# Side-chain choices for a nanobody against YunG

An isoleucine ends the chain of the target, YunG, placing a hydrophobic side chain on a loop at the edge of a mostly helical site. The binder is a 120-residue nanobody.

Target sequence: MTADFATPYVLYESLKSAWSSESSASWSTENPAKGQCSVTSLIVQDIFGGSILKTKTYGGTHFYNLIDGVRWDMTVSQFDRPIPFEDKPTTRDEAMADTSEPQYQALRYRLGI

Starting nanobody: EVQLVESGGGLVKPGGSLRLSCAASGFTGSFQIMAWFRQAPGKEREFVSAITLPGFANYADSVKGRFTISRDNAKNSLYLQMNSLRAEDTAVYYCAALSFRPSARPKVYWGQGTLVTVSS

Computed backbone of the complex, before any changes:
Amino acid sequence: MTADFATPYVLYESLKSAWSSESSASWSTENPAKGQCSVTSLIVQDIFGGSILKTKTYGGTHFYNLIDGVRWDMTVSQFDRPIPFEDKPTTRDEAMADTSEPQYQALRYRLGI
Amino acid sequence: EVQLVESGGGLVKPGGSLRLSCAASGFTGSFQIMAWFRQAPGKEREFVSAITLPGFANYADSVKGRFTISRDNAKNSLYLQMNSLRAEDTAVYYCAALSFRPSARPKVYWGQGTLVTVSS
Repeated sequence: MTADFATPYVLYESLKSAWSSESSASWSTENPAKGQCSVTSLIVQDIFGGSILKTKTYGGTHFYNLIDGVRWDMTVSQFDRPIPFEDKPTTRDEAMADTSEPQYQALRYRLGI
Repeated sequence: EVQLVESGGGLVKPGGSLRLSCAASGFTGSFQIMAWFRQAPGKEREFVSAITLPGFANYADSVKGRFTISRDNAKNSLYLQMNSLRAEDTAVYYCAALSFRPSARPKVYWGQGTLVTVSS
């Protein structure tokens, strides 16, 4: 692992301890990524830029990222079965509407950003 | 130039303890995330533990309850207390630090590694 992708791996491992009930009401020790997709996509955009994508799932709208032409879904582990990646463009405002400012700030704090 | 230097590795018997340190130099400010990885001979480098600037820690399942990560933000230093060591913990241990800067790409810095050998 000598490529530019080492940064996403370190971030993902840290997200596992940064996700909490304060960044999503659905959080649990068994599924720490549950309900974290919008707040996490905002953080990934803050750090790496790029755009936010969306798809429909059985649990509602799922948000994730497009960074330098590559799909990044840091919260895919919340799903117990494959989801369709429709890769529909969306906005930061739509992702923010799926979470709240206090939840977003809670995740930022625990990551140290 | 940013440098990370690990120390504290060595030979220890099963059940023993070691404390690893990592000192950063050449960096102004604090790293948002610091981490330990390890690589055993013939294996891929694997995650051991990470800690964020405010102190939230994550551990690989194989080390939970035996290893404790900590950091001293004033010194830009990272530590790993390793207890109840096992032969499978034998590896070169690497320090990593992740920096986020405005108007710059995020960057991970790596140390050169320190060898831990757990053997009878």

All structures and binding changes here come from a model's predictions, not from measurement. Each design alters the parent sequence, meaning the best one so far. Numbering runs sequentially along each chain and follows no antibody scheme.

## 1. I33R

The binder's I33, in CDR1, rests against target V10, L11 and S14. What happens when it becomes arginine?

The design underperforms badly in silico. The model cannot place it reliably, probably because a long, charged side chain suits this largely nonpolar patch poorly.

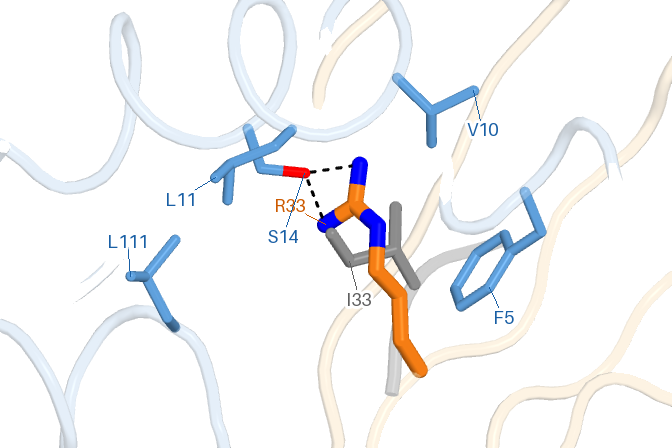
I33R near target V10, L11 and S14, with the old side chain gray, the new one orange and target residues blue. Throughout, dashed lines are the polar contacts of just the one model drawn; the text goes by what most predictions agree on, which may be fewer bonds.

## 2. F56Q

In CDR2, the binder's F56 lies against target Y109 and R110. How does glutamine compare?

The modelled interaction gets much weaker, and no dependable arrangement emerges. A flexible amide likely cannot replace the broad face that a ring offers to tyrosine and arginine.

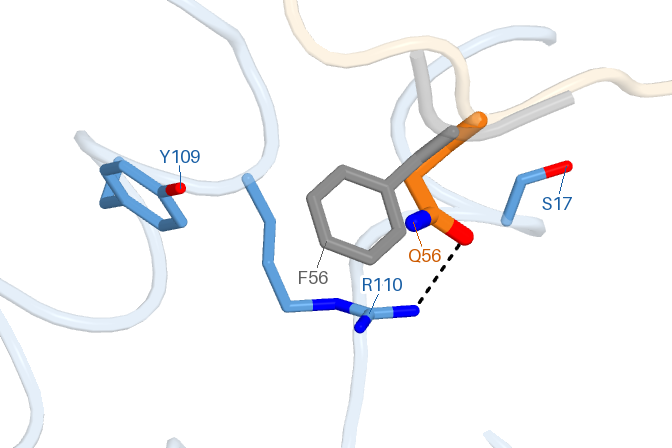
F56Q with target S17, Y109 and R110.

## 3. F100R

The binder's F100, in CDR3, touches target I47 and the terminal I113. What does arginine do here?

This design falls far below the parent sequence in silico. The arginine sits near target R108, and binder V108 loses contact with target A6. Trading hydrophobic packing for repulsion between positive charges is the likely cost.

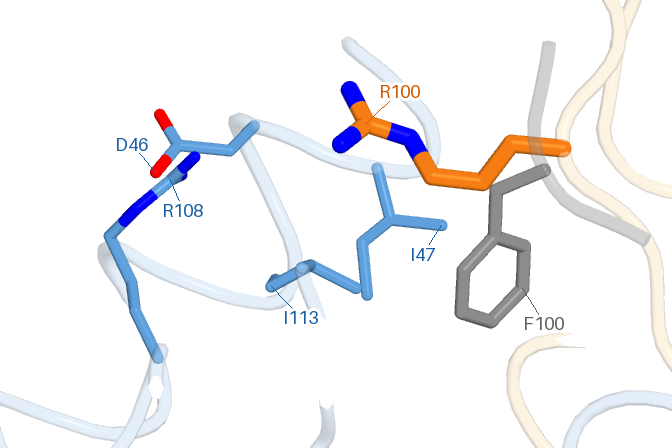
F100R with target I47, R108 and I113.

## 4. P54G

The binder's P54, in CDR2, meets target Y109, R110 and G112. What follows from substituting glycine?

The modelled interaction weakens sharply. Glycine keeps no consistent contact, and binder Q32 leaves target I113, although binder N58 gains target S17. Removing the proline ring probably both strips away packing surface and loosens the loop.

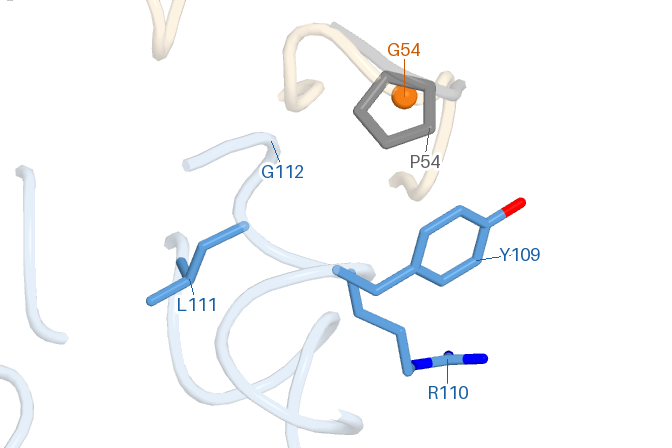
P54G with target Y109, R110 and G112.

## 5. I33Y

How does tyrosine fare in place of binder I33, against target V10, L11 and S14?

It underperforms by a wide margin in silico, leaving the binding geometry uncertain. Arginine and tyrosine are both larger and more polar than isoleucine, which suggests that this spot prefers a compact, nonpolar side chain.

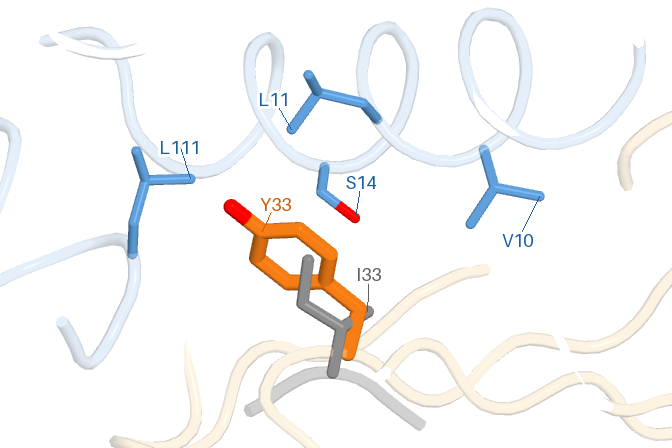
I33Y with target V10, L11, S14 and L111.

## 6. P54Y

What if tyrosine replaces binder P54 beside target Y109, R110 and G112?

The modelled interaction gets weaker. Tyrosine keeps Y109 and G112 but not R110, while binder L53 and N58 gain packing against target G112 and E13, respectively. These contacts do not clearly explain the decline, though the bulky ring may fit awkwardly.

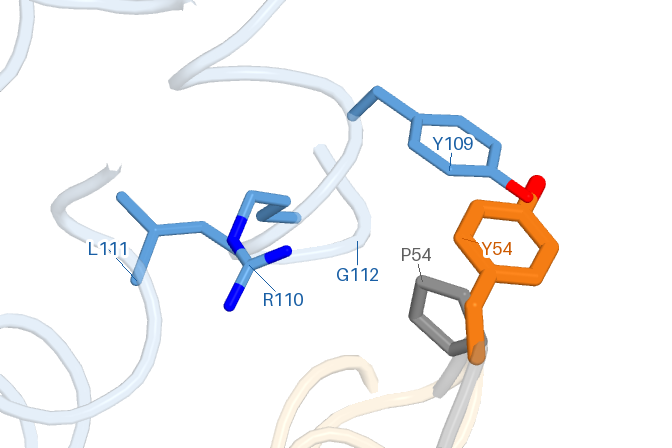
P54Y with target Y109, R110 and G112.

## 7. F56L

Leucine is hydrophobic but has no ring. How does it serve in place of binder F56, against target Y109 and R110?

The design underperforms heavily in silico. Leucine touches target S17, A18 and R110 but misses Y109. Binder A57 and N58 gain contacts, while I33, P54 and V108 lose some. Taken with F56Q, this suggests that the aromatic ring matters beyond simple hydrophobicity.

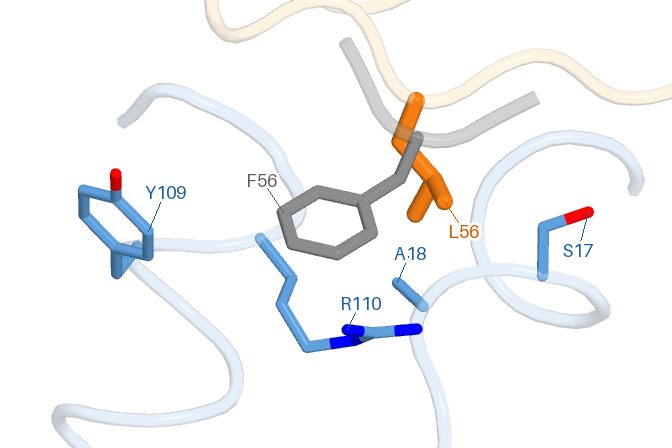
F56L with target S17, A18, Y109 and R110.

## 8. P106N

The binder's P106, in CDR3, nestles against target T7, I47 and F48. What does asparagine change?

The modelled interaction stays about level, so proline is retained. Asparagine still touches I47 and F48, and hydrogen-bonds to the I47 backbone and, through its own backbone, to T7. Binder F100 also reaches target L11. The new bonds may only repay the cost of taking polar groups out of water.

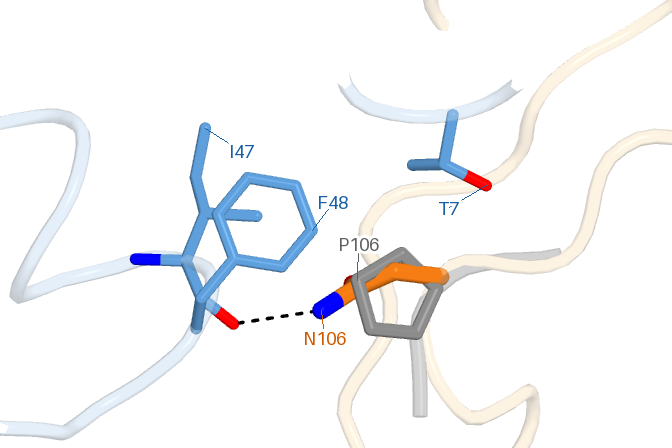
P106N with target T7, I47 and F48.

## 9. P54N

What is the effect of asparagine at binder P54, where proline contacts target Y109, R110 and G112?

It underperforms the parent sequence in silico. Asparagine leans on Y109 and hydrogen-bonds to its backbone, but gives up the other contacts. The bond apparently does not compensate for proline's fit or rigidity.

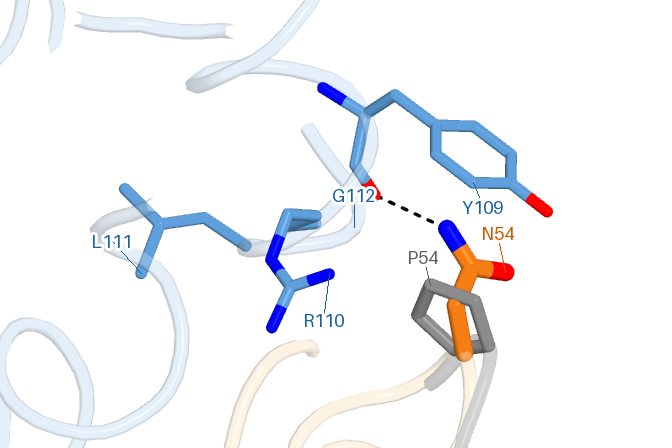
P54N with target Y109, R110 and G112.

## 10. T52E

The binder's T52, in CDR2, hydrogen-bonds to the backbone of target R110 and touches target L111. How does glutamate perform?

The modelled interaction becomes far weaker, with no trustworthy placement of the nanobody. Glutamate is longer, charged and lacks threonine's hydroxyl, so it probably cannot reproduce this close approach to the backbone.

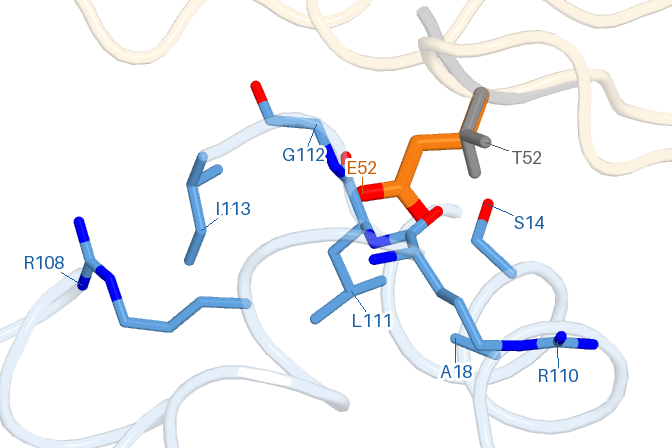
T52E, overlaid on the earlier design's pose, with target S14, R110 and L111.

## 11. Q32N

In CDR1, binder Q32 touches target I113. What comes of shortening it to asparagine?

The design outperforms in silico and becomes the parent sequence. N32 keeps the I113 contact and adds a hydrogen bond to the backbone of target G112. The shorter side chain likely positions its amide better, with less flexibility to lose.

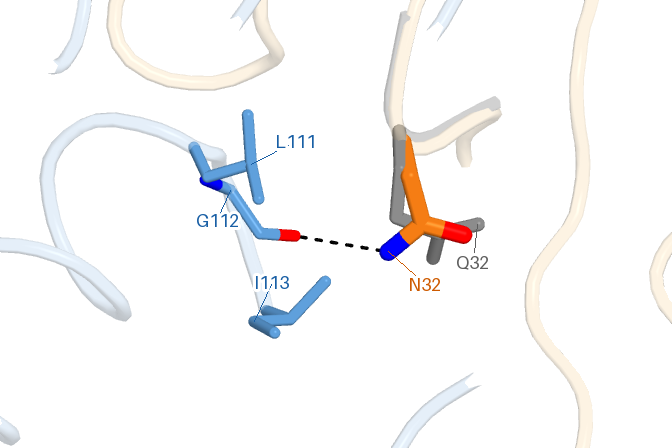
Q32N with target L111, G112 and I113.

## 12. F100I

Binder F100 lies against target I47 and I113. How does isoleucine compare?

The modelled interaction gets stronger, and F100I joins Q32N in the parent sequence. I100 touches the same residues, so the contacts alone do not explain the gain. A smaller, branched hydrophobic group may fit the target's isoleucines more comfortably.

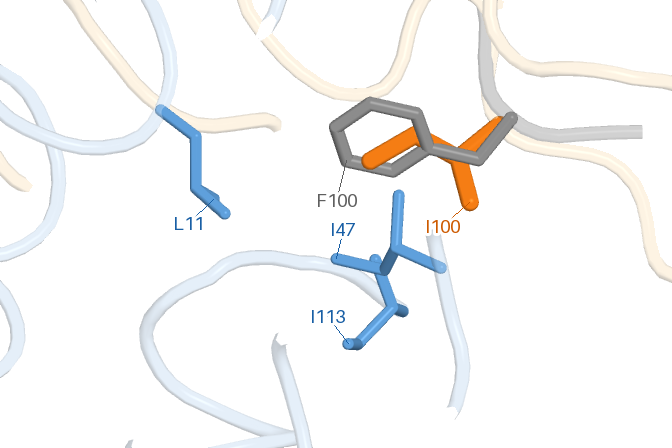
F100I with target L11, I47 and I113.

## 13. T52V

Binder T52 now touches target R110 and L111 while bonding to the R110 backbone. What happens with similarly shaped valine?

The design underperforms severely in silico. Valine retains only L111. Binder N32 loses target I113, and binder N58 loses target K16 and a hydrogen bond to E13 while gaining S17. Since valine swaps a hydroxyl for a methyl, threonine's hydrogen bond probably anchors this region.

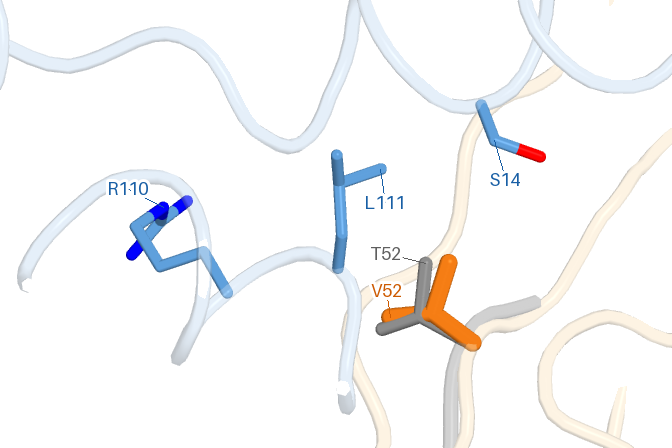
T52V with target S14, R110 and L111.

## 14. A57P

The binder's A57, in CDR2, only grazes target S17. What does proline do there?

The modelled interaction is essentially unchanged, and alanine stays. Proline also just brushes S17, while binder N58 loses a hydrogen bond to target E13. The position seems too peripheral to matter much.

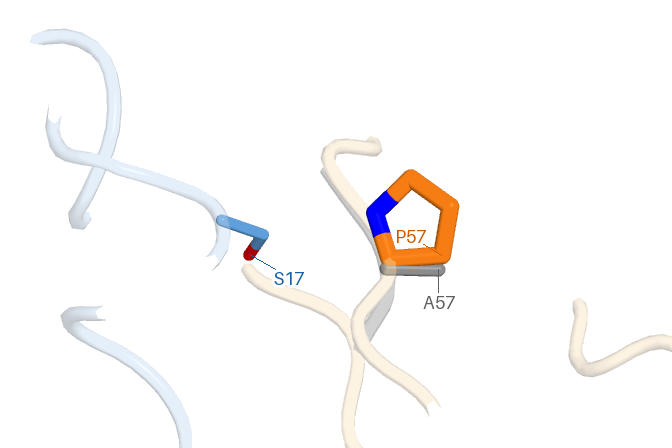
A57P with target S17.

## 15. A57V

What about valine in place of binder A57, with its faint contact to target S17?

The design roughly matches the parent sequence in silico and is not carried forward. Valine scarcely reaches S17 either, so its extra bulk probably finds little to rest against.

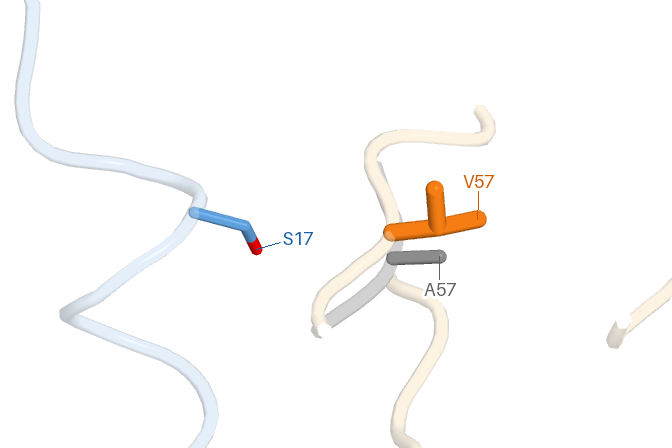
A57V with target S17.

## 16. P54R

Binder P54 still meets target Y109, R110 and G112. How does arginine fare?

The modelled interaction holds about steady, and proline remains. Arginine touches only Y109, which binder F56 no longer contacts. The contacts do not explain why it is tolerated when glycine, tyrosine and asparagine are not, and the parent sequence has changed since those designs.

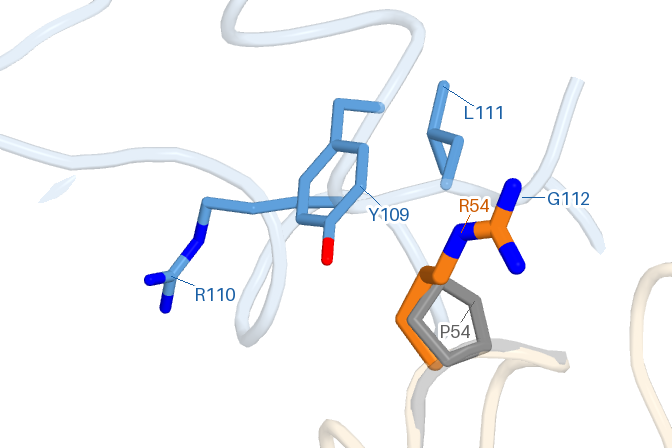
P54R with target Y109, R110 and G112.

## 17. V108L

In the current parent sequence, binder V108 in CDR3 touches target T7. What follows from substituting leucine?

The design outperforms in silico, and the substitution is kept. L108 spans target A6, T7 and V10, so its added reach likely covers more of the helix's nonpolar surface.

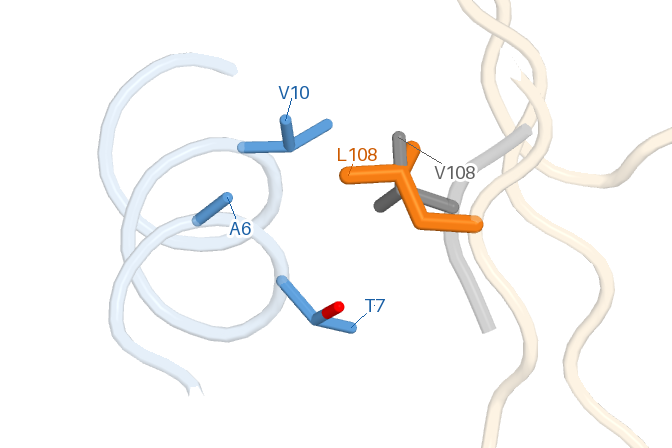
V108L with target A6, T7 and V10.

## What YunG wants from a binder

The best design combines Q32N, F100I and V108L. It far outperforms the starting nanobody in silico, and its interface is predicted with confidence.

Final sequence: EVQLVESGGGLVKPGGSLRLSCAASGFTGSFNIMAWFRQAPGKEREFVSAITLPGFANYADSVKGRFTISRDNAKNSLYLQMNSLRAEDTAVYYCAALSIRPSARPKLYWGQGTLVTVSS

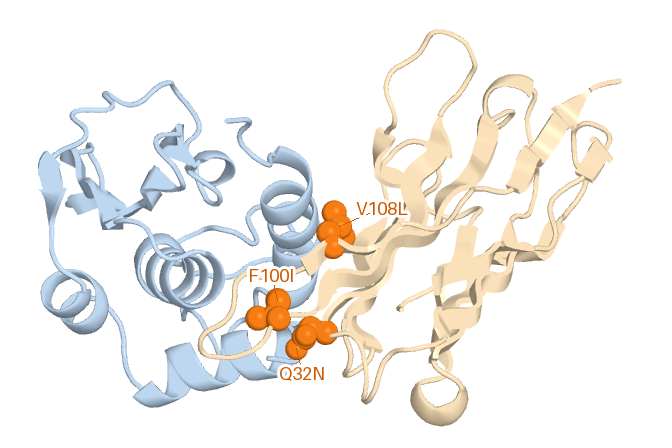
The final complex, with the target pale blue, the binder pale orange and the side chains changed by Q32N, F100I and V108L as orange spheres.

The predictions favor aliphatic side chains of the right size: binder I33 near target S14, I100 against target I47 and I113, and L108 along target A6, T7 and V10. Near the target's C-terminus, they favor short polar residues that bond to backbone, with binder T52 reaching R110 and N32 reaching G112. Against target Y109 and R110, they favor the binder's aromatic F56 alongside P54, although arginine at 54 does about as well in the one background tried.

Binder F37, F47, N58 and L98 also contact the target in the final model, and R105 forms a salt bridge with target D68, but their preferences are untested. Binder position 57 tolerates proline or valine, and 106 tolerates asparagine.

In the binder, the predictions argue against bulky polar residues at 33, losing the hydroxyl at 52, placing glycine, tyrosine or asparagine at 54, removing the ring at 56, and putting positive charge at 100.